# Changing a minibinder against a transposase zinc-ribbon protein

The target is a transposase zinc-ribbon domain-containing protein from Bacteroidota: MNEFKVYYNFFDEEEFCVQILKNIRQQQGVVCKKCENETHYWKNDKKKFECKKCNYRTSLKKDTIMENSNLPLQYWLSVIVYLNTTGENISALNLQKKLGHNRYEPIWLMLKKIKKISKTDLLNQISIIEHGKNNNLSLKKLK

The starting design is a 65-residue minibinder: MSEEEEVEELYKKFLKAMRAIIKVFRGGDDDDDDDDDEDVLETLEELGELYELFKKHIDKYLKRQ

Structure prediction before any mutation:
């Protein structure tokens, strides 16, 4: 079994994927877009955070690369892990085939967004390696 | 490779997977390049119930093999 299928099968329970992201976001702190209150209920049946002050609901995917995507979290997490742990490059067509998904465009967009984040991490690593040669703009961003 | 070594290898692989997810979604402000298994476990414990969820899910995954 190839490396991608191992990760794909590990994330086959959507509730597990939801709990991963929910816990990460809770630790970071959710801020209500409407009233800026910082305390929320987790509404597991709706998969949303609900502001304790004004009841505005923030979806789990809001302000993430997954915003406005209807693809399963399984797809997102397995592809993120595969690309970040193996260093392999994969085309949108091959990824569509590996996922068995019938629509090309959502897969292409997902892959583009994931690769953009990985490129940002690489640029940060290059800046660290070139210690003493970095530009001042990069230092301001790290602080 | 023995069965115990295969299980341990899968466990380490899934720890690496969790680290990758955490890095992507926490935003890369990690100045410490020490990314061993203990650091990942400590991070999972800091992220609420993720450590227990991870252990339970691995056990479930291994039983289905």
């Amino acid at each position: 079994m190839n490396e991608f299928k191992v990760y794909y099968n590990f994330f086959d329970e959507e509730e597990f994927c939801v709990q991963i992201l929910k816990n990460i976001r809770q630790q970071q702190g959710v801020v209500c877009k409407k009233c800026e209150n910082e305390t929320h209920y987790w509404k597991n049946d709706k998969k949303k955070f609900e502001c304790k002050k004004c009841n505005y609901r923030t979806s789990l995917k809001k302000d993430t690369i997954m915003e406005n995507s209807n693809l399963p979290l399984q797809y997102w997490l397995s592809v993120i892990v595969y690309l970040n742990t193996t260093g392999e490059n994969i085309s949108a067509l091959n990824l569509q085939k590996k996922l068995g998904h019938n629509r090309y465009e959502p897969i292409w967009l997902m892959l583009k967004k994931i690769k953009k984040i990985s490129k940002t991490d690489l640029l940060n690593q290059i800046s660290i390696i070139e210690h003493g040669k970095n530009n001042n703009l990069s230092l301001k961003k790290l602080k | 490779m023995s069965e115990e070594e295969e299980v341990e290898e899968l466990y380490k692989k899934f720890l690496k997977a969790m680290r990758a997810i955490i890095k992507v979604f926490r935003g890369g402000d990690d100045d410490d390049d020490d990314d061993d298994d203990e650091d990942v476990l400590e991070t999972l414990e800091e992220l609420g119930e993720l450590y227990e969820l991870f252990k339970k899910h691995i056990d479930k995954y291994l039983k289905r093999q």

The site is mostly helical, with a hydrophobic surface that includes target F10, F11, I20, I24, L77, I80 and V81, and acidic groups at target E3, D12 and E13. The binder meets it mainly through helices 1 and 3.

All structures and binding effects here are computed, not measured. Each round starts from the incumbent, the best design so far, and is compared with it. Changes are always in the binder.

## Round 1: L47S and I58Y

Loop residue L47 rests against target I24 and Q27, and I58 in helix 3 meets target F10. Do L47S and I58Y leave predicted binding unchanged?

Result: No, predicted binding goes down, and the incumbent stays. S47 has no lasting contact, Y58 only grazes target F10, and the binder shifts. Lost hydrophobic packing at either position could be responsible.

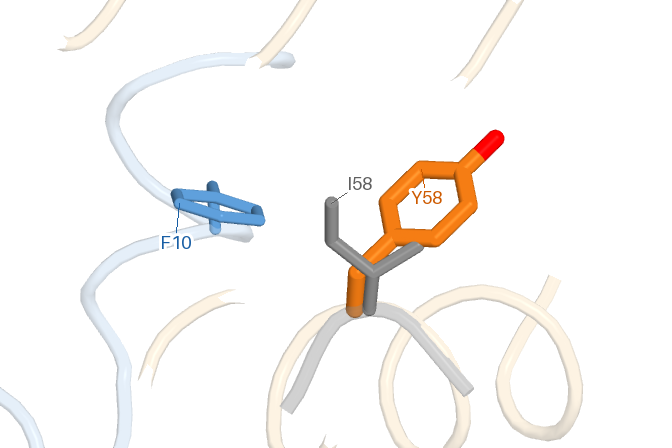
I58Y beside target F10, with the old side chain gray, the new one orange and target residues blue. In every panel, a dashed line is a polar contact in that particular model; the description keeps to bonds found in a majority of the models.

## Round 2: E49G

Loop residue E49 only brushes target N23. What is the predicted binding consequence of E49G?

Result: Improvement. E49G joins the incumbent. G49 makes no stable contact, but binder R64 gains a salt bridge to target E13. Glycine may let the loop turn in a way that seats helix 3 better.

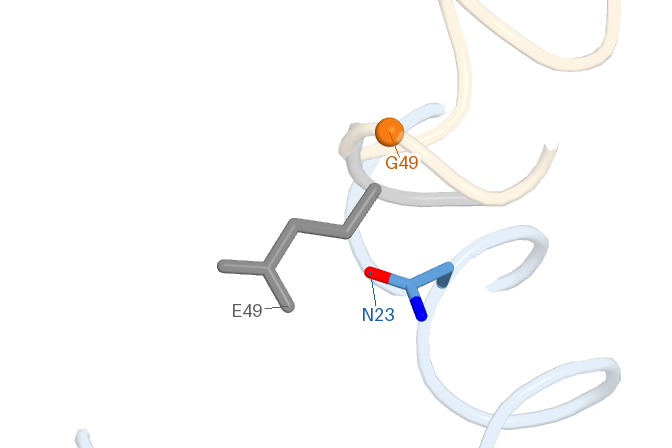
E49G beside target N23.

## Round 3: F25Y

F25 in helix 1 nestles among target L21, I24, M66 and I80, and its backbone hydrogen-bonds to target Q28. What would you predict F25Y does to target engagement?

Result: Probably much weaker engagement, by the prediction, so F25 stays. Y25 keeps target L21 and I24 but trades the rest for R25, T64 and a hydrogen bond to the L60 backbone. The hydroxyl may draw the ring out of its hydrophobic seat.

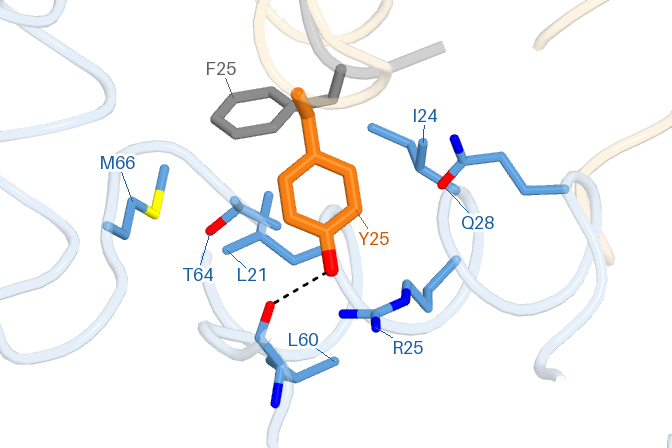
F25Y among target L21, I24, R25, Q28, L60, T64 and M66.

## Round 4: L10T and H57R

L10 in helix 1 skims target V6. H57 in helix 3 touches target F10, E13 and F16 and hydrogen-bonds to the F10 backbone. Do L10T and H57R affect binding?

Result: They don't appear to in the prediction, and neither is kept. The binder shifts, with T10 unengaged. R57 keeps the hydrogen bond, adds another to the target N9 backbone and forms a salt bridge with target D12. These gains may offset packing lost elsewhere.

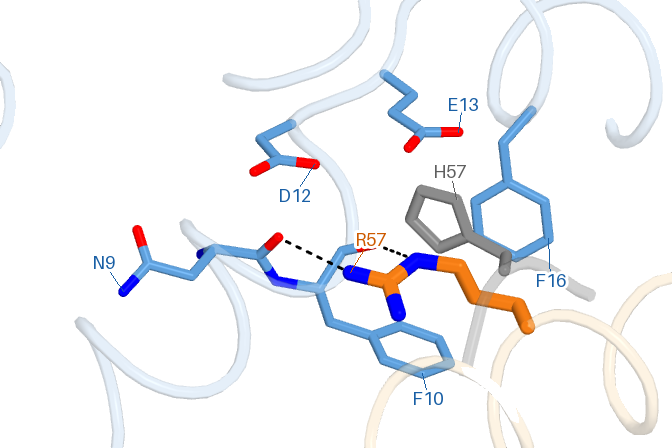
H57R with target N9, F10, D12, E13 and F16.

## Round 5: A17I

A17 in helix 1 lies against target Y7 and V81. Does A17I leave predicted binding unchanged?

Result: No, predicted binding goes down, so A17 stays. I17 also reaches target F10 and F11, but the binder moves and its F14 loses target V6 and Y7. The branched side chain probably wedges open a close fit.

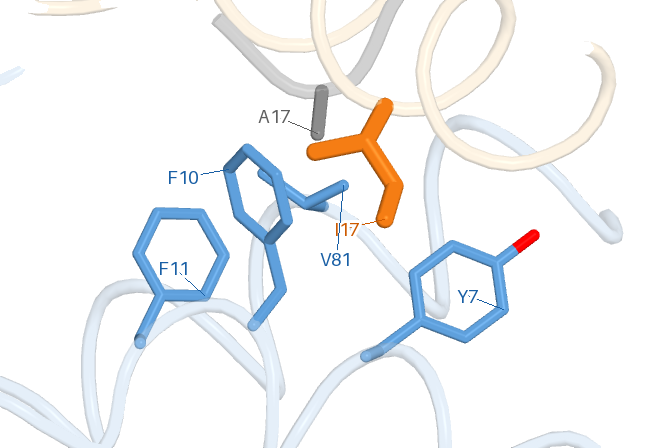
A17I among target Y7, F10, F11 and V81.

## Round 6: L50Y and R64Y

In helix 3, L50 meets target I20 and N23, while R64 forms salt bridges with target D12 and E13 and a hydrogen bond to the N9 backbone. Which word describes the predicted binding consequence of L50Y with R64Y?

Result: Decline, and a large one. Both are dropped. Y50 keeps leucine's partners, whereas Y64 holds none. Losing the charge pairs is a plausible cause, though added bulk at position 50 may contribute.

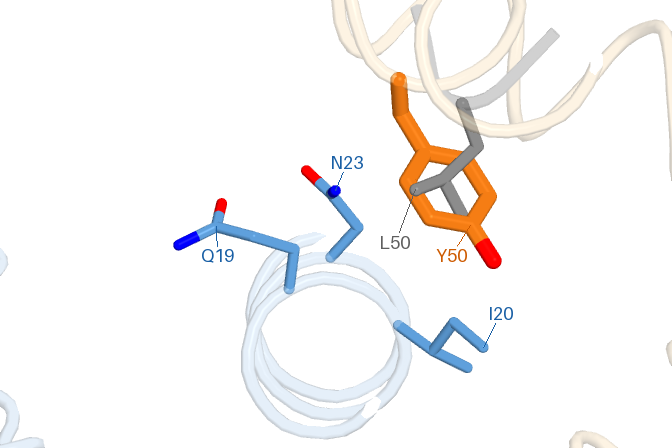
L50Y with target Q19, I20 and N23.

## Round 7: H57I

H57 hydrogen-bonds to the target F10 backbone and lies against target F10, E13 and F16. What would you predict H57I does to engagement?

Result: Far weaker engagement is expected, and the change is discarded. I57 touches only target F10, and the binder repositions. Isoleucine's side chain cannot hydrogen-bond, which suggests that this polar link helps locate helix 3.

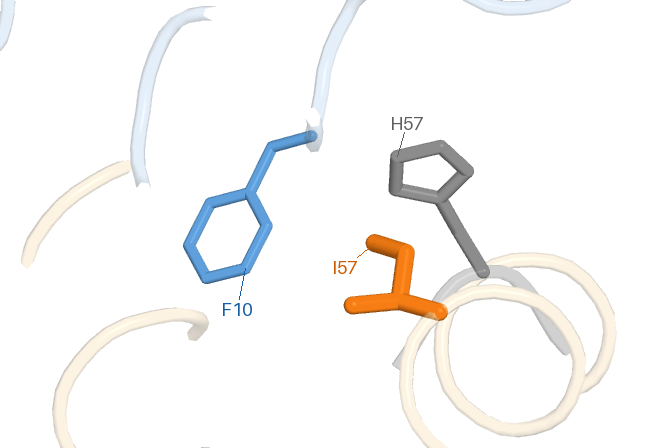
H57I beside target F10, with the old binder overlaid on the new pose.

## Round 8: V24H and R26S

In helix 1, V24 touches target I80 and R26 leans on target Q28. Do V24H and R26S affect binding?

Result: They seem to: predicted binding weakens, and the incumbent stands. H24 meets target I80 and I117, S26 makes only glancing contact, and binder F25 loses target I24. Polar histidine may suit these isoleucines poorly, but either change could be responsible.

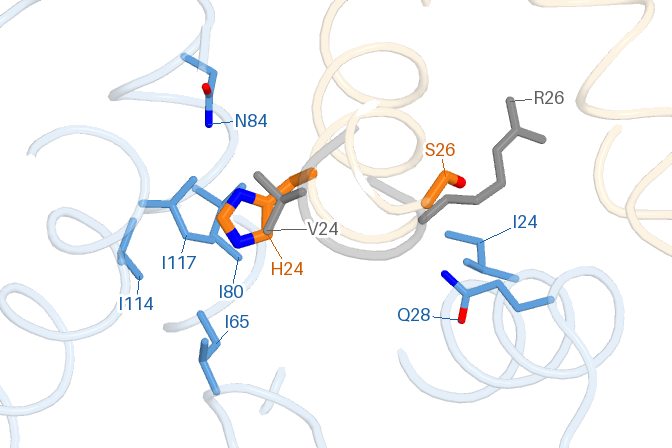
V24H and R26S with target residues including I24, Q28, I80 and I117.

## Round 9: K16R and H57Q

K16 in helix 1 grazes target T85. H57 sits against target F10, E13 and F16, hydrogen-bonded to the F10 backbone. Do K16R and H57Q leave predicted binding unchanged?

Result: No, predicted binding goes up, and both join E49G in the incumbent. R16 remains peripheral. Q57 keeps the hydrogen bond and both phenylalanines, while binder K60 now leans on target E13. Glutamine may supply the bond with a better fit, although its effect is not isolated.

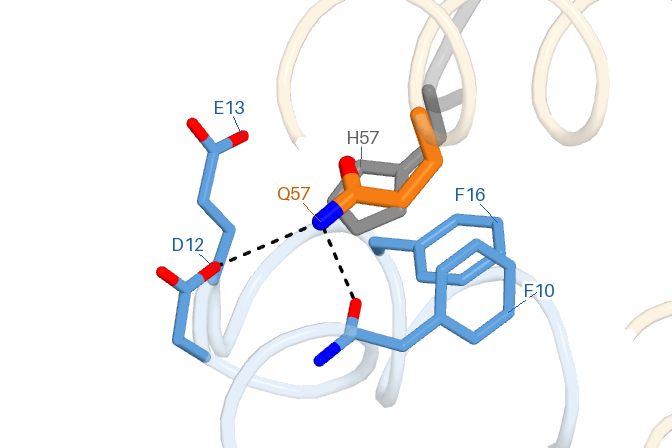
H57Q with target F10, D12, E13 and F16.

## Round 10: I21L and L47Y

I21 in helix 1 meets target F11, L77 and V81, and L47 meets target N23, I24 and Q27. What is the predicted binding consequence of I21L with L47Y?

Result: Decline. Neither is kept. L21 adds target I20 and I80, Y47 loses target N23, and binder K60 loses its packing against target E13. Both positions stay well connected, so a poorer match in shape may be the cost.

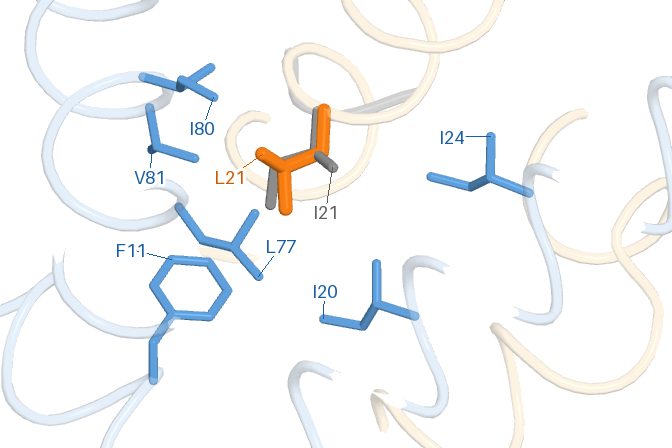
I21L among target F11, I20, I24, L77, I80 and V81.

## Round 11: G48T

Loop residue G48 scarcely reaches target N23. What would you predict G48T does to engagement?

Result: Much weaker engagement is predicted, so G48 stays. T48 makes the same faint contact, so the contacts do not explain the drop. The loop may need backbone angles that glycine adopts easily and threonine resists.

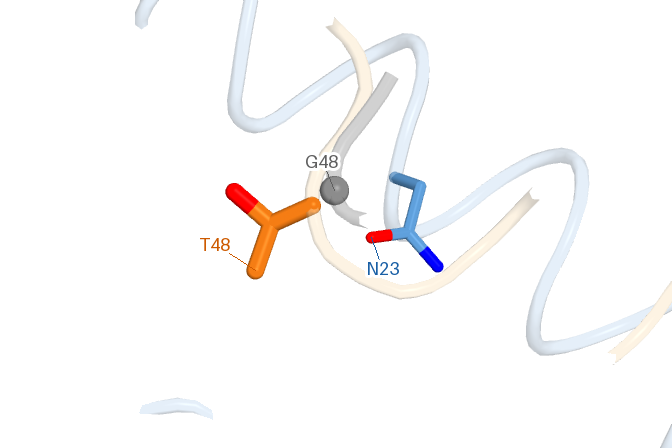
G48T beside target N23.

## Round 12: F14L and Y61F

F14 in helix 1 spans target V6, Y7 and F10, while Y61 in helix 3 covers target N9 and F10. Do F14L and Y61F affect binding?

Result: They seem to: predicted binding weakens sharply, and both are dropped. L14 holds only target F10, whereas F61 keeps its partners and adds target V6. The missing ring at 14 is a likely cause, but the missing hydroxyl at 61 may also matter.

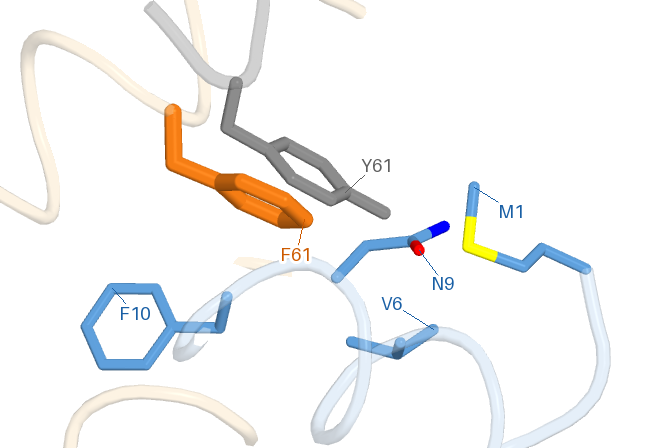
Y61F with target M1, V6, N9 and F10.

## Round 13: I21V

I21 sits among target F11, L77 and V81. Does I21V leave predicted binding unchanged?

Result: Yes, about unchanged in the prediction, and I21 stays. V21 retains only target L77, while binder M18 gains target F16. Neighbouring packing may compensate for the smaller side chain.

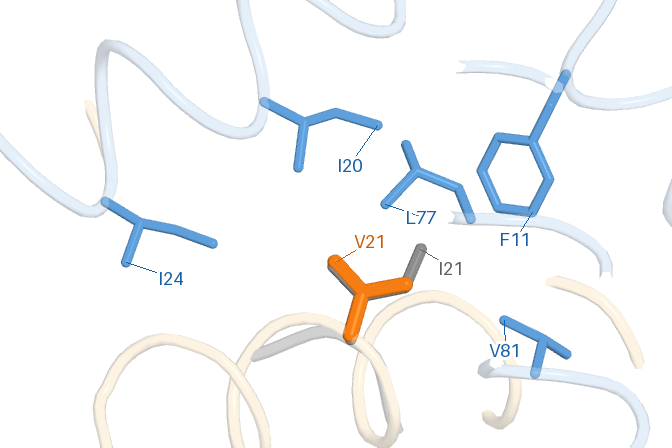
I21V among target F11, I20, I24, L77 and V81.

## Round 14: R26L and L53A

The R26 backbone hydrogen-bonds to target Q28, and L53 in helix 3 touches target F16 and Q19. What is the predicted binding consequence of R26L with L53A?

Result: None, or nearly so. The incumbent stands. L26 replaces the bond with packing against target I24, Q27 and Q28, and A53 keeps only target F16. Both positions may be tolerant, or their effects may cancel.

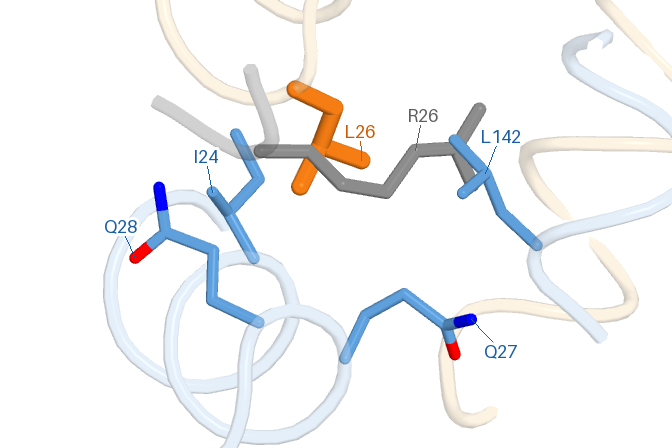
R26L with target I24, Q27, Q28 and L142.

## Round 15: F14L and R26L

F14 covers target V6, Y7 and F10, and R26 has its backbone bond to target Q28. What would you predict F14L with R26L does to engagement?

Result: Probably weaker engagement, as computed, so neither is kept. The binder shifts, L26 meets target I24 and Q27, and L14 again holds only target F10. Both designs with F14L decline, which points to the ring, although F14L is never tested alone.

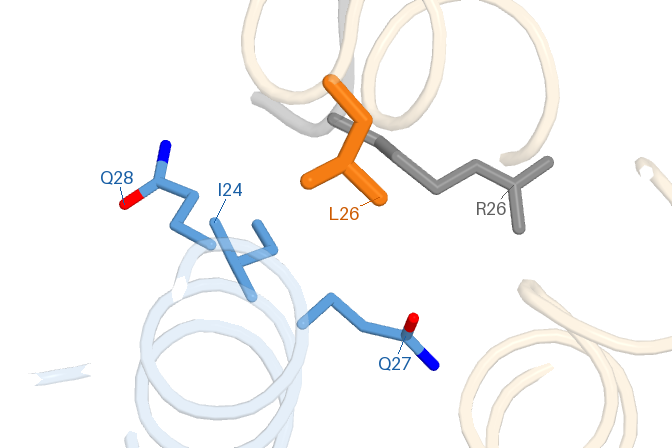
R26L with target I24, Q27 and Q28.

## Round 16: L53V and Q65L

L53 touches target F16 and Q19, while the binder's terminal Q65 has no lasting partner. Do L53V and Q65L affect binding?

Result: They don't appear to in the prediction, and the incumbent remains. V53 keeps target F16, and L65 stays free. As in round 14, contact with target Q19 seems dispensable.

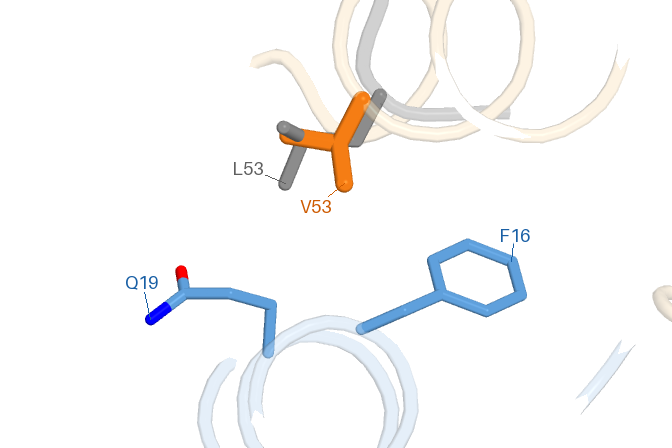
L53V with target F16 and Q19.

## Round 17: F25Y and L50I

F25 sits among target L21, I24, M66, L77 and I80, its backbone bonded to target Q28. L50 meets target I20 and N23. Do F25Y and L50I leave predicted binding unchanged?

Result: No, predicted binding goes down steeply, and both are discarded. The binder shifts, and I50 swaps target I20 for I24. Y25 leaves target M66, L77 and I80 and hydrogen-bonds to target R25 and the L60 backbone. As in round 3, new polar bonds seem a poor exchange for hydrophobic packing.

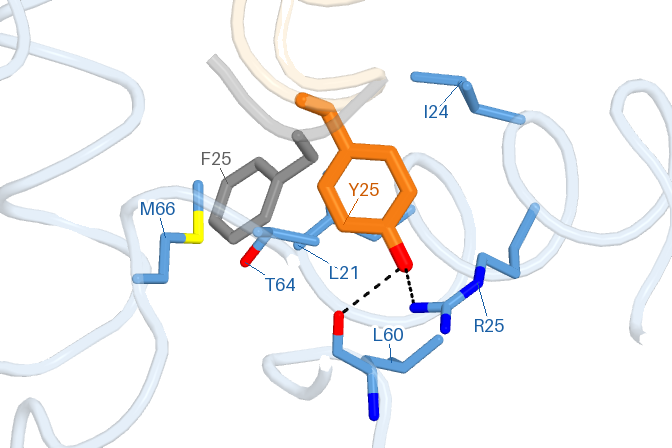
F25Y with target L21, I24, R25, L60, T64 and M66, the old binder overlaid on the new pose.

## Round 18: I58T and Y61L

I58 touches target F10, and Y61 covers target N9 and F10. What is the predicted binding consequence of I58T with Y61L?

Result: None to speak of, and neither is kept. T58 only brushes target F10, while L61 still rests on it. Binder A17 and M18 now reach that ring too, perhaps making up the difference.

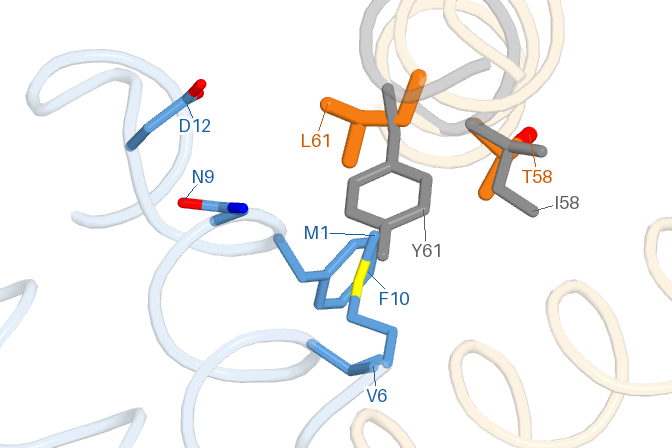
Y61L and I58T with target M1, V6, N9, F10 and D12.

## The design with K16R, E49G and H57Q

The best design overall carries these three changes and is predicted to bind better than the start: MSEEEEVEELYKKFLRAMRAIIKVFRGGDDDDDDDDDEDVLETLEELGGLYELFKKQIDKYLKRQ

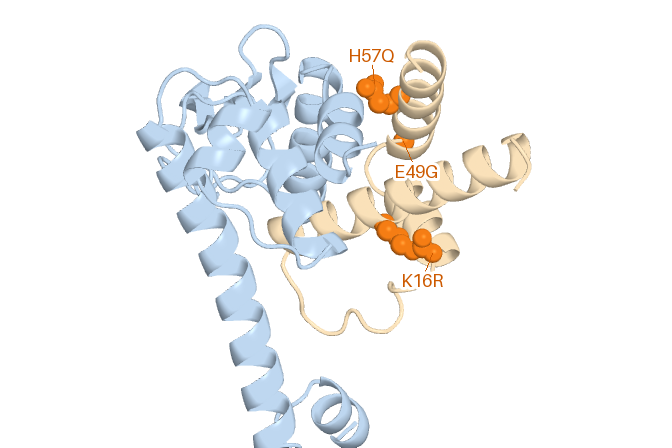
The final complex, with the target pale blue, the binder pale orange and side chains that differ from the start as orange spheres.

## What this target wants from a binder

The predictions favor a closely fitted hydrophobic face on helix 1. That means phenylalanine at 25 against target L21, I24, M66, L77 and I80, a small residue at 17, and probably an aromatic ring at 14 across target V6, Y7 and F10. Isoleucine or valine serves at 21, and position 24 is probably best kept nonpolar.

On helix 3, they favor a hydrogen-bond donor at 57 for the target F10 backbone, glutamine in the best design, and probably positive charges at 60 and 64 near target D12 and E13. Positions 53, 58 and 61 accept smaller residues in some combinations. In the preceding loop, glycine is favored at 48 and 49 despite little direct contact.

The clearest things to avoid, on these predictions, are tyrosine at 25, branched bulk at 17, threonine at 48 and a side chain at 57 that cannot hydrogen-bond.